Target, a DUF2283 domain-containing protein from Chloroflexota: MAFDAGQGHREEFGRERLQVKIYWQEIRRGQRLVMDADDHEEEIGGVRLNKGVYDAFAKTFGYDPGRAVKGIATLEQAKEFVESLRPWELFEGTQDLTVEEEVRSEPT

Starting nanobody (VHH), numbered sequentially along the chain: QLQLVESGGGLVQAGGSMRLSCAASGTDDIASMGWHRQAPGKQRELVAKILARLANYDDSVKGRFTISRDNTKNTVYLQMNSLKVEDTAVYYCAANLKGWGIEPYWGQGTQVTVSS

Predicted starting complex, target first:
């Protein structure tokens, strides 16, 4: 149904439905990528404007605690770098999740 | 200030089981929690991590270890079954706060020794 657009993916964990959302959120000097699982928000990556270019970071599992690249020319390219690392896959069962299209504002 | 207190470590025979606990105090702003371990002569490694009810495990412990989190969200557990000598290590509780934090806060560690 069209009115269900924008909802997070449902995860099958046996007893209760788990709602998981992934979204970009505006911050003072860039955007952060947030994973929200049942109101537990974790920043899993981000992009920051630094001296006219963007630095990007994404969390990864294992011995690679995160990957960072400095000096990316555009915001869009920096966000593409972060998403390409699929940082929500820090957790199992998240392979089908997608990042929300709308960027959320910082709370006032 | 966030404080993490581990308990439950000790000596156990291979094939046995042990449950670690970690109680967090000082804030309600905890996002993910987890367990790391450091064996003698090795680097500290992530063992398990949990965000709400989503978990992940190092391949070496999948099927044997289970991470869980109290309904209060301030206590995390590690149930360790089918223990091997290779699981011998100091186990550290870790917590990330909501919002910002690349580096977790760490507990002081609890020794787990698995004897053959």
């Amino acid at each position: 149904m069209a009115f269900d657009a924008g909802q997070g993916h449902r995860e099958e964990f046996g007893r209760e439905r788990l709602q998981v959302k992934i979204y970009w959120q505006e911050i003072r000097r860039g955007q952060r990528l947030v994973m929200d699982a049942d109101d537990h928000e974790e920043e899993i990556g981000g992009v920051r404007l630094n001296k006219g270019v963007y630095d990007a970071f994404a969390k990864t599992f294992g011995y690679d605690p995160g990957r960072a690249v400095k000096g990316i020319a555009t915001l869009e390219q920096a966000k593409e770098f972060v998403e390409s690392l699929r940082p929500w896959e820090l957790f199992e069962g998240t392979q089908d999740l997608t990042v929300e299209e709308e960027v959320r504002s910082e709370p006032t | 200030q966030l404080q993490l207190v581990e308990s439950g470590g000790g000596l156990v025979q291979a094939g046995g089981s042990m449950r670690l606990s970690c109680a967090a105090s000082g804030t309600d702003d905890i996002a993910s929690m987890g367990w790391h371990r450091q064996a003698p002569g090795k680097q500290r490694e992530l063992v398990a991590k949990i965000l709400a009810r989503l978990a992940n495990y190092d391949d070496s412990v999948k099927g044997r270890f289970t991470i869980s989190r109290d309904n209060t969200k301030n206590t995390v557990y590690l149930q360790m079954n089918s223990l091997k000598v290779e699981d011998t290590a100091v186990y550290y509780c870790a917590a990330n706060l909501k919002g910002w934090g690349i580096e977790p806060y760490w507990g002081q560690g609890t020794q787990v020794t698995v004897s053959s």

All structures and binding effects here were predicted by a model, and experiments might show otherwise.

## Variant 1: K49F

K49, in the nanobody's CDR2, formed a salt bridge with target E42 and lay against target F91. With phenylalanine there, predicted affinity fell, and the nanobody could not be placed reliably on the target. Losing the positive charge opposite E42 was the likely cause.

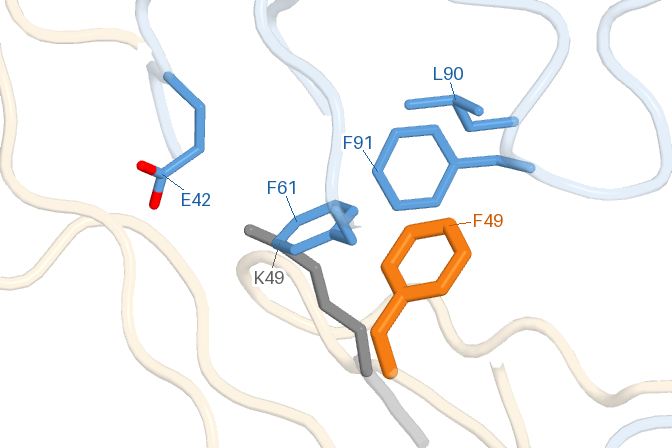
K49F near target E42 and F91, with the old side chain gray, the new one orange and target residues blue. Each close-up shows one of several predicted models, with close polar atoms joined by dashes; the text counts only contacts that most of the models share.

## Variant 2: L51F

Phenylalanine replaced L51 of CDR2, which sat among target M35, A37, H40, E42 and F91. The variant was predicted to bind worse than the starting design. No dependable binding mode emerged, possibly because a rigid ring did not fit this enclosed spot.

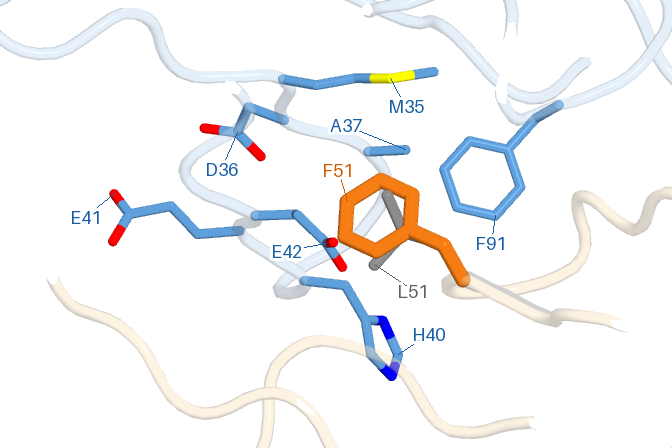
L51F among target M35, A37, H40, E42 and F91.

## Variant 3: A52V

This mutation enlarged A52, a CDR2 residue touching target A37 and H40. Computed binding went up, and the variant became the template for further mutations. Valine kept both contacts and reached target L18, probably burying more nonpolar surface. Elsewhere, framework H36 and R44 engaged target D64, while binder R53 lost its salt bridge to target D38.

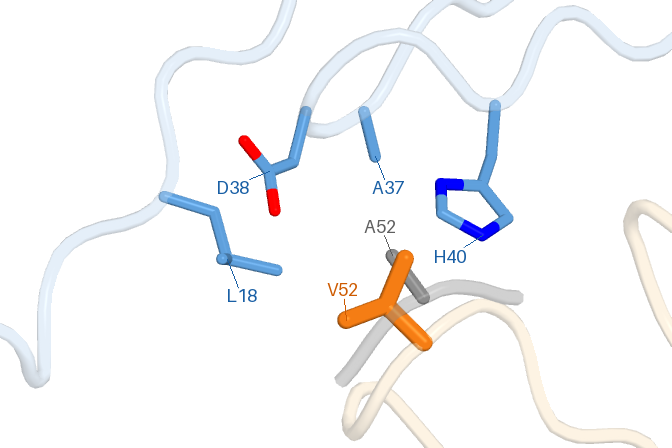
A52V beside target L18, A37 and H40.

## Variant 4: I50L

I50 in CDR2, which only grazed target F91, became leucine. The result was a poorer predicted binder than the template. Leucine was just as peripheral, so its own contacts did not explain the drop. Neighbouring residues gained and lost contacts, suggesting an indirect effect on the loop.

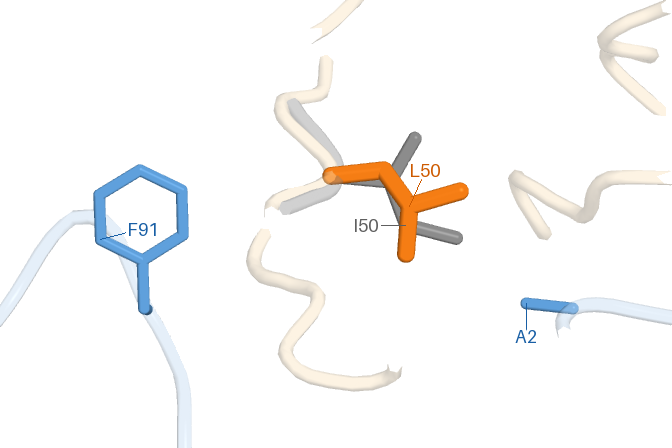
I50L with target F91.

## Variant 5: A55S

Serine replaced A55 of CDR2, whose backbone was hydrogen-bonded to that of target E92. The mutation was predicted to destabilize the complex. The bond survived, and small packing shifts elsewhere offered no clear explanation.

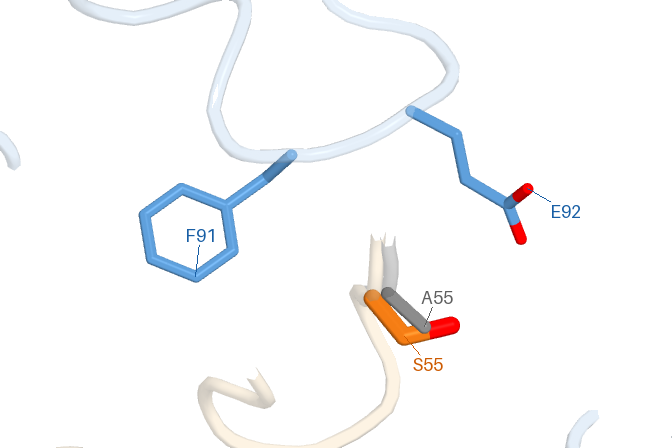
A55S next to target F91 and E92.

## Variant 6: W100G and I102F

Two CDR3 residues changed together. W100 had rested against target I27, R32 and P107, and I102 against target E43 and F57. Predicted affinity rose sharply, and both mutations entered the template.

G100 hydrogen-bonded to target R32 through its backbone. F102 spread across target E43, I44, G45, F57, A58, K59 and P65, adding a backbone hydrogen bond to K59. A flat ring plausibly covered these strands better than isoleucine, and glycine may have let the loop settle, but this variant alone could not separate the two effects.

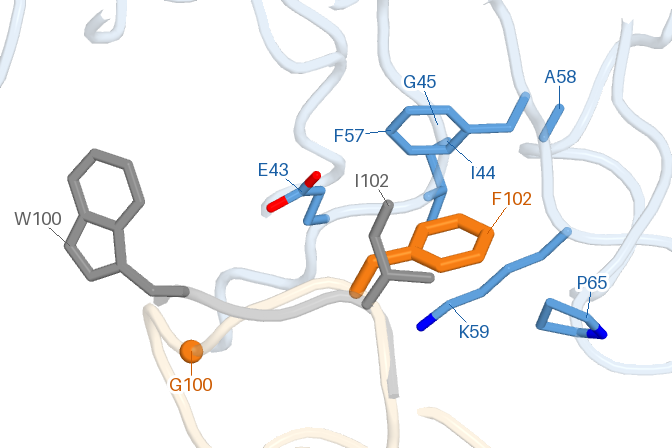
I102F and W100G, with target E43, G45, F57, K59 and P65.

## Variant 7: D58N and F102D

D58 in CDR2, which touched target F61, became asparagine, while F102, covering the patch around target F57, became aspartate. This variant was predicted to bind far worse. N58 only brushed target F61 and G62, and D102 retained just target E43, a like charge. Lost packing and repulsion at 102 seemed the likeliest causes, although D58N may have contributed.

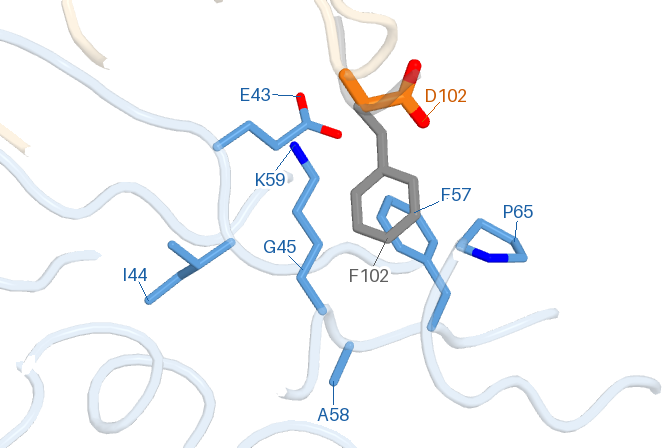
F102D facing target E43, F57, K59 and P65.

## Variant 8: N56Y and N96D

Both mutations replaced asparagines. N56 in CDR2 had contacted target F61, L90 and F91 and hydrogen-bonded to the backbone of target E89, while N96 in CDR3 had touched target E42. Computed binding went down steeply, leaving no trustworthy model of the complex. Tyrosine may have crowded its site, aspartate may have repelled E42, or both.

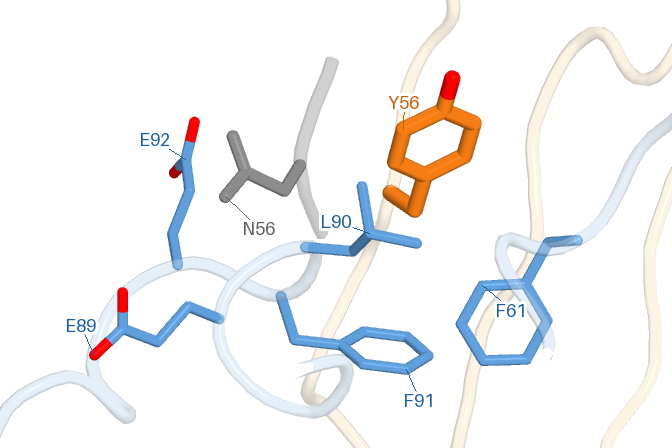
N56Y near target F61, E89, L90 and F91.

## Variant 9: D58V and G100R

Valine replaced D58 beside target F61, and arginine replaced G100, whose backbone bonded to target R32. The pair made a poorer predicted binder. V58 still touched F61, but R100 found no lasting partner, and framework L46 lost its backbone bond to target G62. A long, positive side chain may be unwelcome near R32, though neither mutation was tested alone.

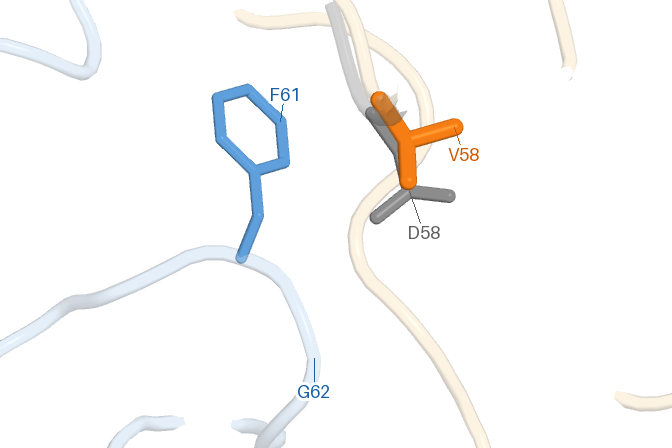
D58V beside target F61 and G62.

## Variant 10: F102I

F102, lying across the target strands that carry E43 and F57, was returned to isoleucine while G100 stayed. Predicted affinity fell. Isoleucine reached only target E43, F57 and K59 and lacked the backbone bond to K59. This isolated a contribution from phenylalanine, probably through its broader coverage.

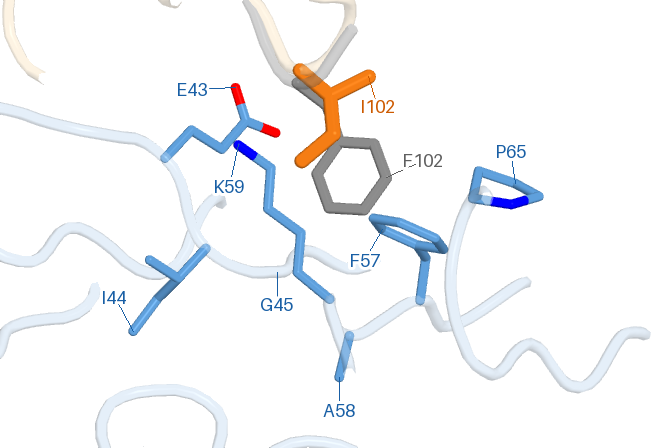
F102I against target E43, G45, F57, K59 and P65.

## Variant 11: N56S and D58Y

N56, next to target F61, L90 and F91, shrank to serine, and D58, also on F61, grew to tyrosine. Computed binding was essentially unchanged, and the template was kept. S56 touched L90 and F91 and hydrogen-bonded to the L90 backbone, while Y58 stayed on F61. Either both mutations were tolerated or their effects cancelled.

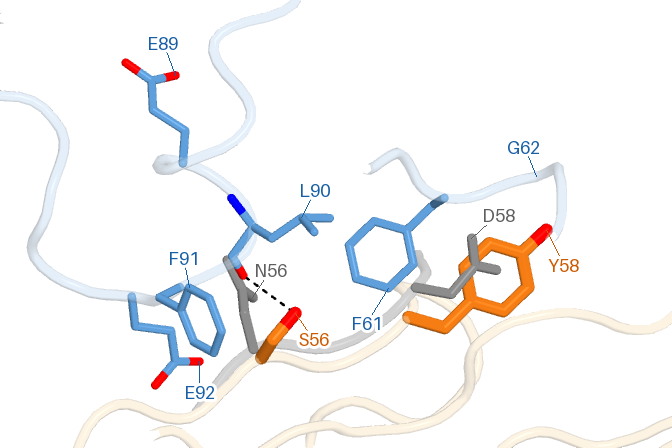
N56S and D58Y with target F61, L90 and F91.

## Variant 12: D58N and G99R

Asparagine again replaced D58 on target F61, and arginine replaced G99 of CDR3, which was bonded backbone to backbone with target E41. Together they were predicted to destabilize the complex. N58 kept its contact, whereas R99 lost the bond and merely skimmed target R32 and E41. This suggested, without isolating it, a need for glycine where the backbones meet.

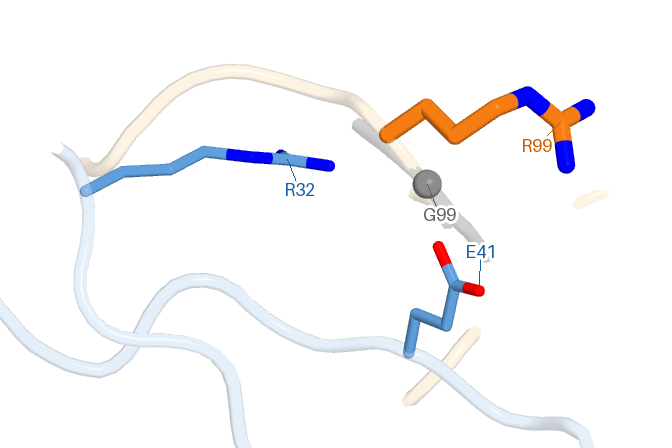
G99R near target R32 and E41.

## Variant 13: N56G

This mutation removed the N56 side chain, which had lain against target F61, L90 and F91 and bonded to the backbone of target E89. The variant was predicted to bind better and became the template.

G56 made only glancing contacts, so direct packing did not account for the gain. Glycine may have relieved crowding or backbone strain. Elsewhere, binder G99 regained a hydrogen bond to target R32, while binder L46 lost its bond to target G62.

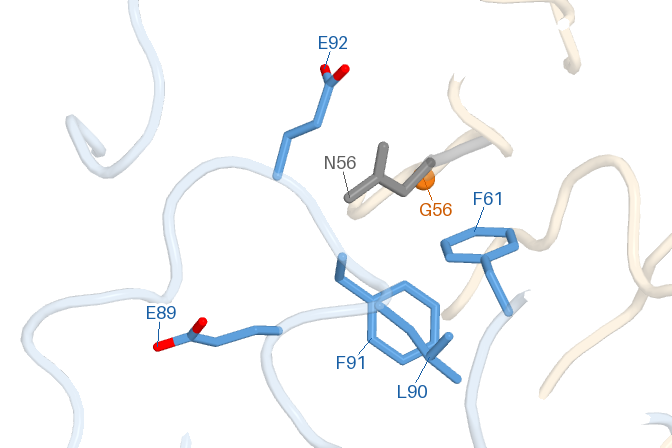
N56G beside target F61, E89, L90 and F91.

## Variant 14: L51M and F102Y

Methionine replaced L51, then touching target M35, A37 and F91, and tyrosine replaced F102 on the patch around target F57. Predicted affinity held about level, so neither was kept. M51 additionally reached target E42. Y102 preserved the ring's contacts and added hydrogen bonds to the backbone of target A58, K59 and P65. The cost of stripping water from its hydroxyl may have offset those bonds.

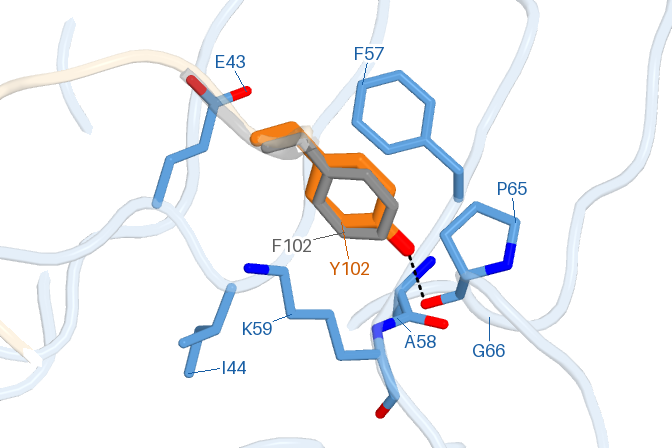
F102Y with target F57, A58, K59 and P65.

## Variant 15: I50V

I50, in marginal contact with target F91, was shortened to valine. Computed binding hardly moved, and the template kept isoleucine. The contact remained marginal. Since leucine had fared worse, branching close to the backbone, shared by valine and isoleucine, may help support CDR2.

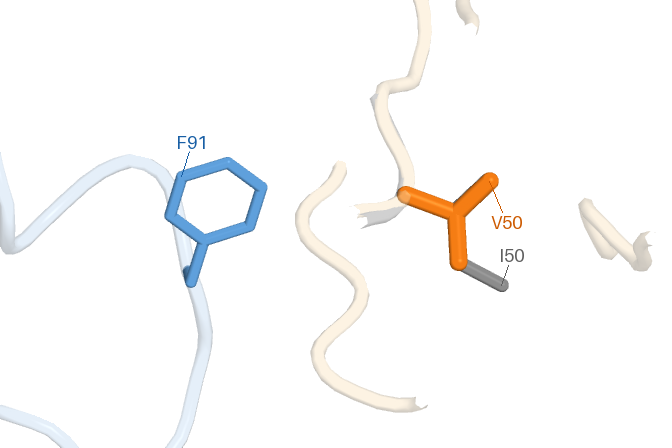
I50V near target F91.

## Variant 16: A31R and V52Y

A31 in CDR1, which touched target H40, became arginine, and V52, against target L18, A37 and H40, became tyrosine. The variant was predicted to bind worse. R31 formed a salt bridge with target E41 and Y52 reached target D38, but binder K98 lost contact with H40 and binder G99 lost its bond to target R32. The added bulk at either site may have displaced CDR3.

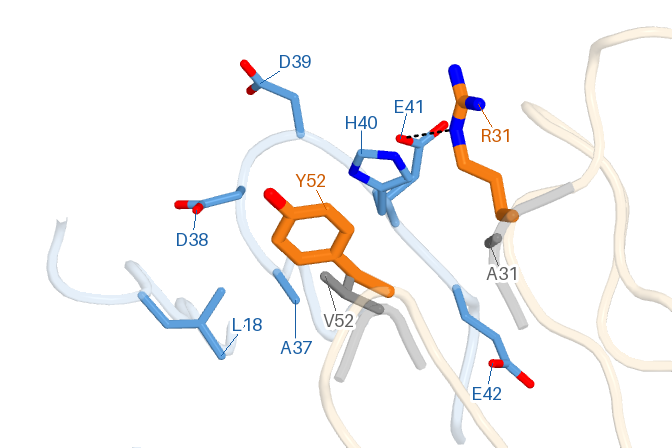
V52Y and A31R with target L18, A37, D38, H40 and E41.

## Variant 17: L51K and D58N

Lysine replaced L51 among target M35, A37 and F91, and asparagine replaced D58 on target F61. This was about as good a predicted binder as the template, which was retained. K51 preserved the packing, hydrogen-bonded to the backbone of target H40 and formed a salt bridge with target E42, while N58 stayed on F61. Lysine's flexible carbon chain probably stood in for leucine, with its new bonds perhaps only repaying the partial burial of a charge.

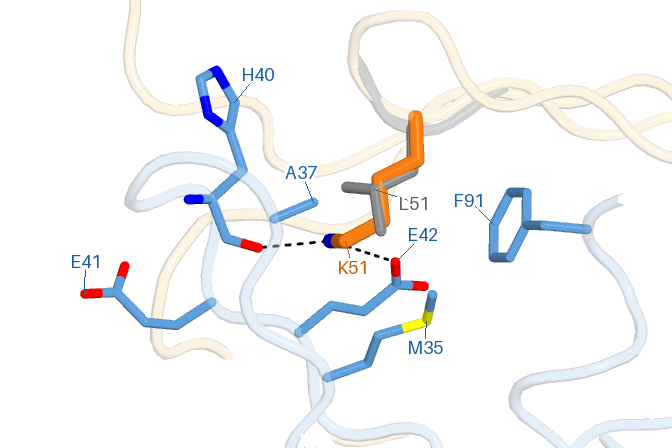
L51K among target M35, A37, H40, E42 and F91.

## The final design

Variant 13 was the best overall. It carried A52V, N56G, W100G and I102F and was predicted to bind far better than the start, with a confidently modelled interface.

Final sequence: QLQLVESGGGLVQAGGSMRLSCAASGTDDIASMGWHRQAPGKQRELVAKILVRLAGYDDSVKGRFTISRDNTKNTVYLQMNSLKVEDTAVYYCAANLKGGGFEPYWGQGTQVTVSS

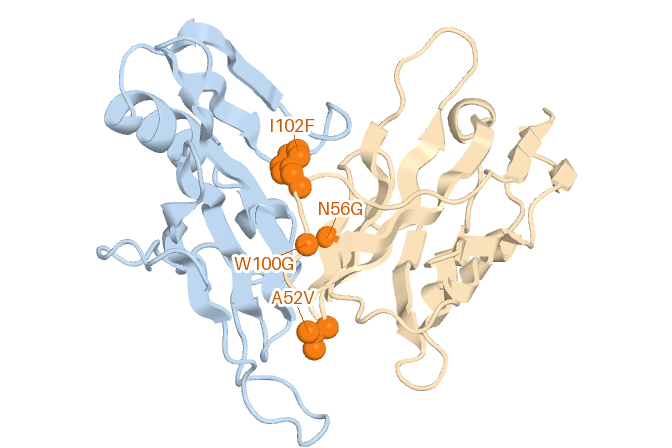
The final complex, with the target pale blue, the binder pale orange and side chains that differ from the start as orange spheres.

## What the predictions favored

CDR2 and CDR3 carried most of the modelled interface, supported by framework H36 and R44 at target D64. In CDR3, the predictions favored an aromatic ring at 102, covering the target strands around G45 and F57. They also appeared to favor glycines at 99 and 100, whose backbones bonded to target R32 and, for 99, E41.

In CDR2, they favored lysine at 49 opposite target E42, a branched isoleucine or valine at 50, and leucine or a flexible, nonaromatic chain at 51. Valine suited 52, facing target L18 and A37, while alanine did better than serine at 55 and glycine did best at 56.

The single mutations to avoid were phenylalanine at 49 or 51, leucine at 50, serine at 55 and isoleucine at 102. Paired mutations argued less directly against acids at 96 and 102 near target E42 and E43, arginine at 31, 99 or 100, and tyrosine at 52 or 56. Extra hydrogen bonds and salt bridges did not reliably raise predicted affinity, which seemed to depend more on matching each side chain to the space available.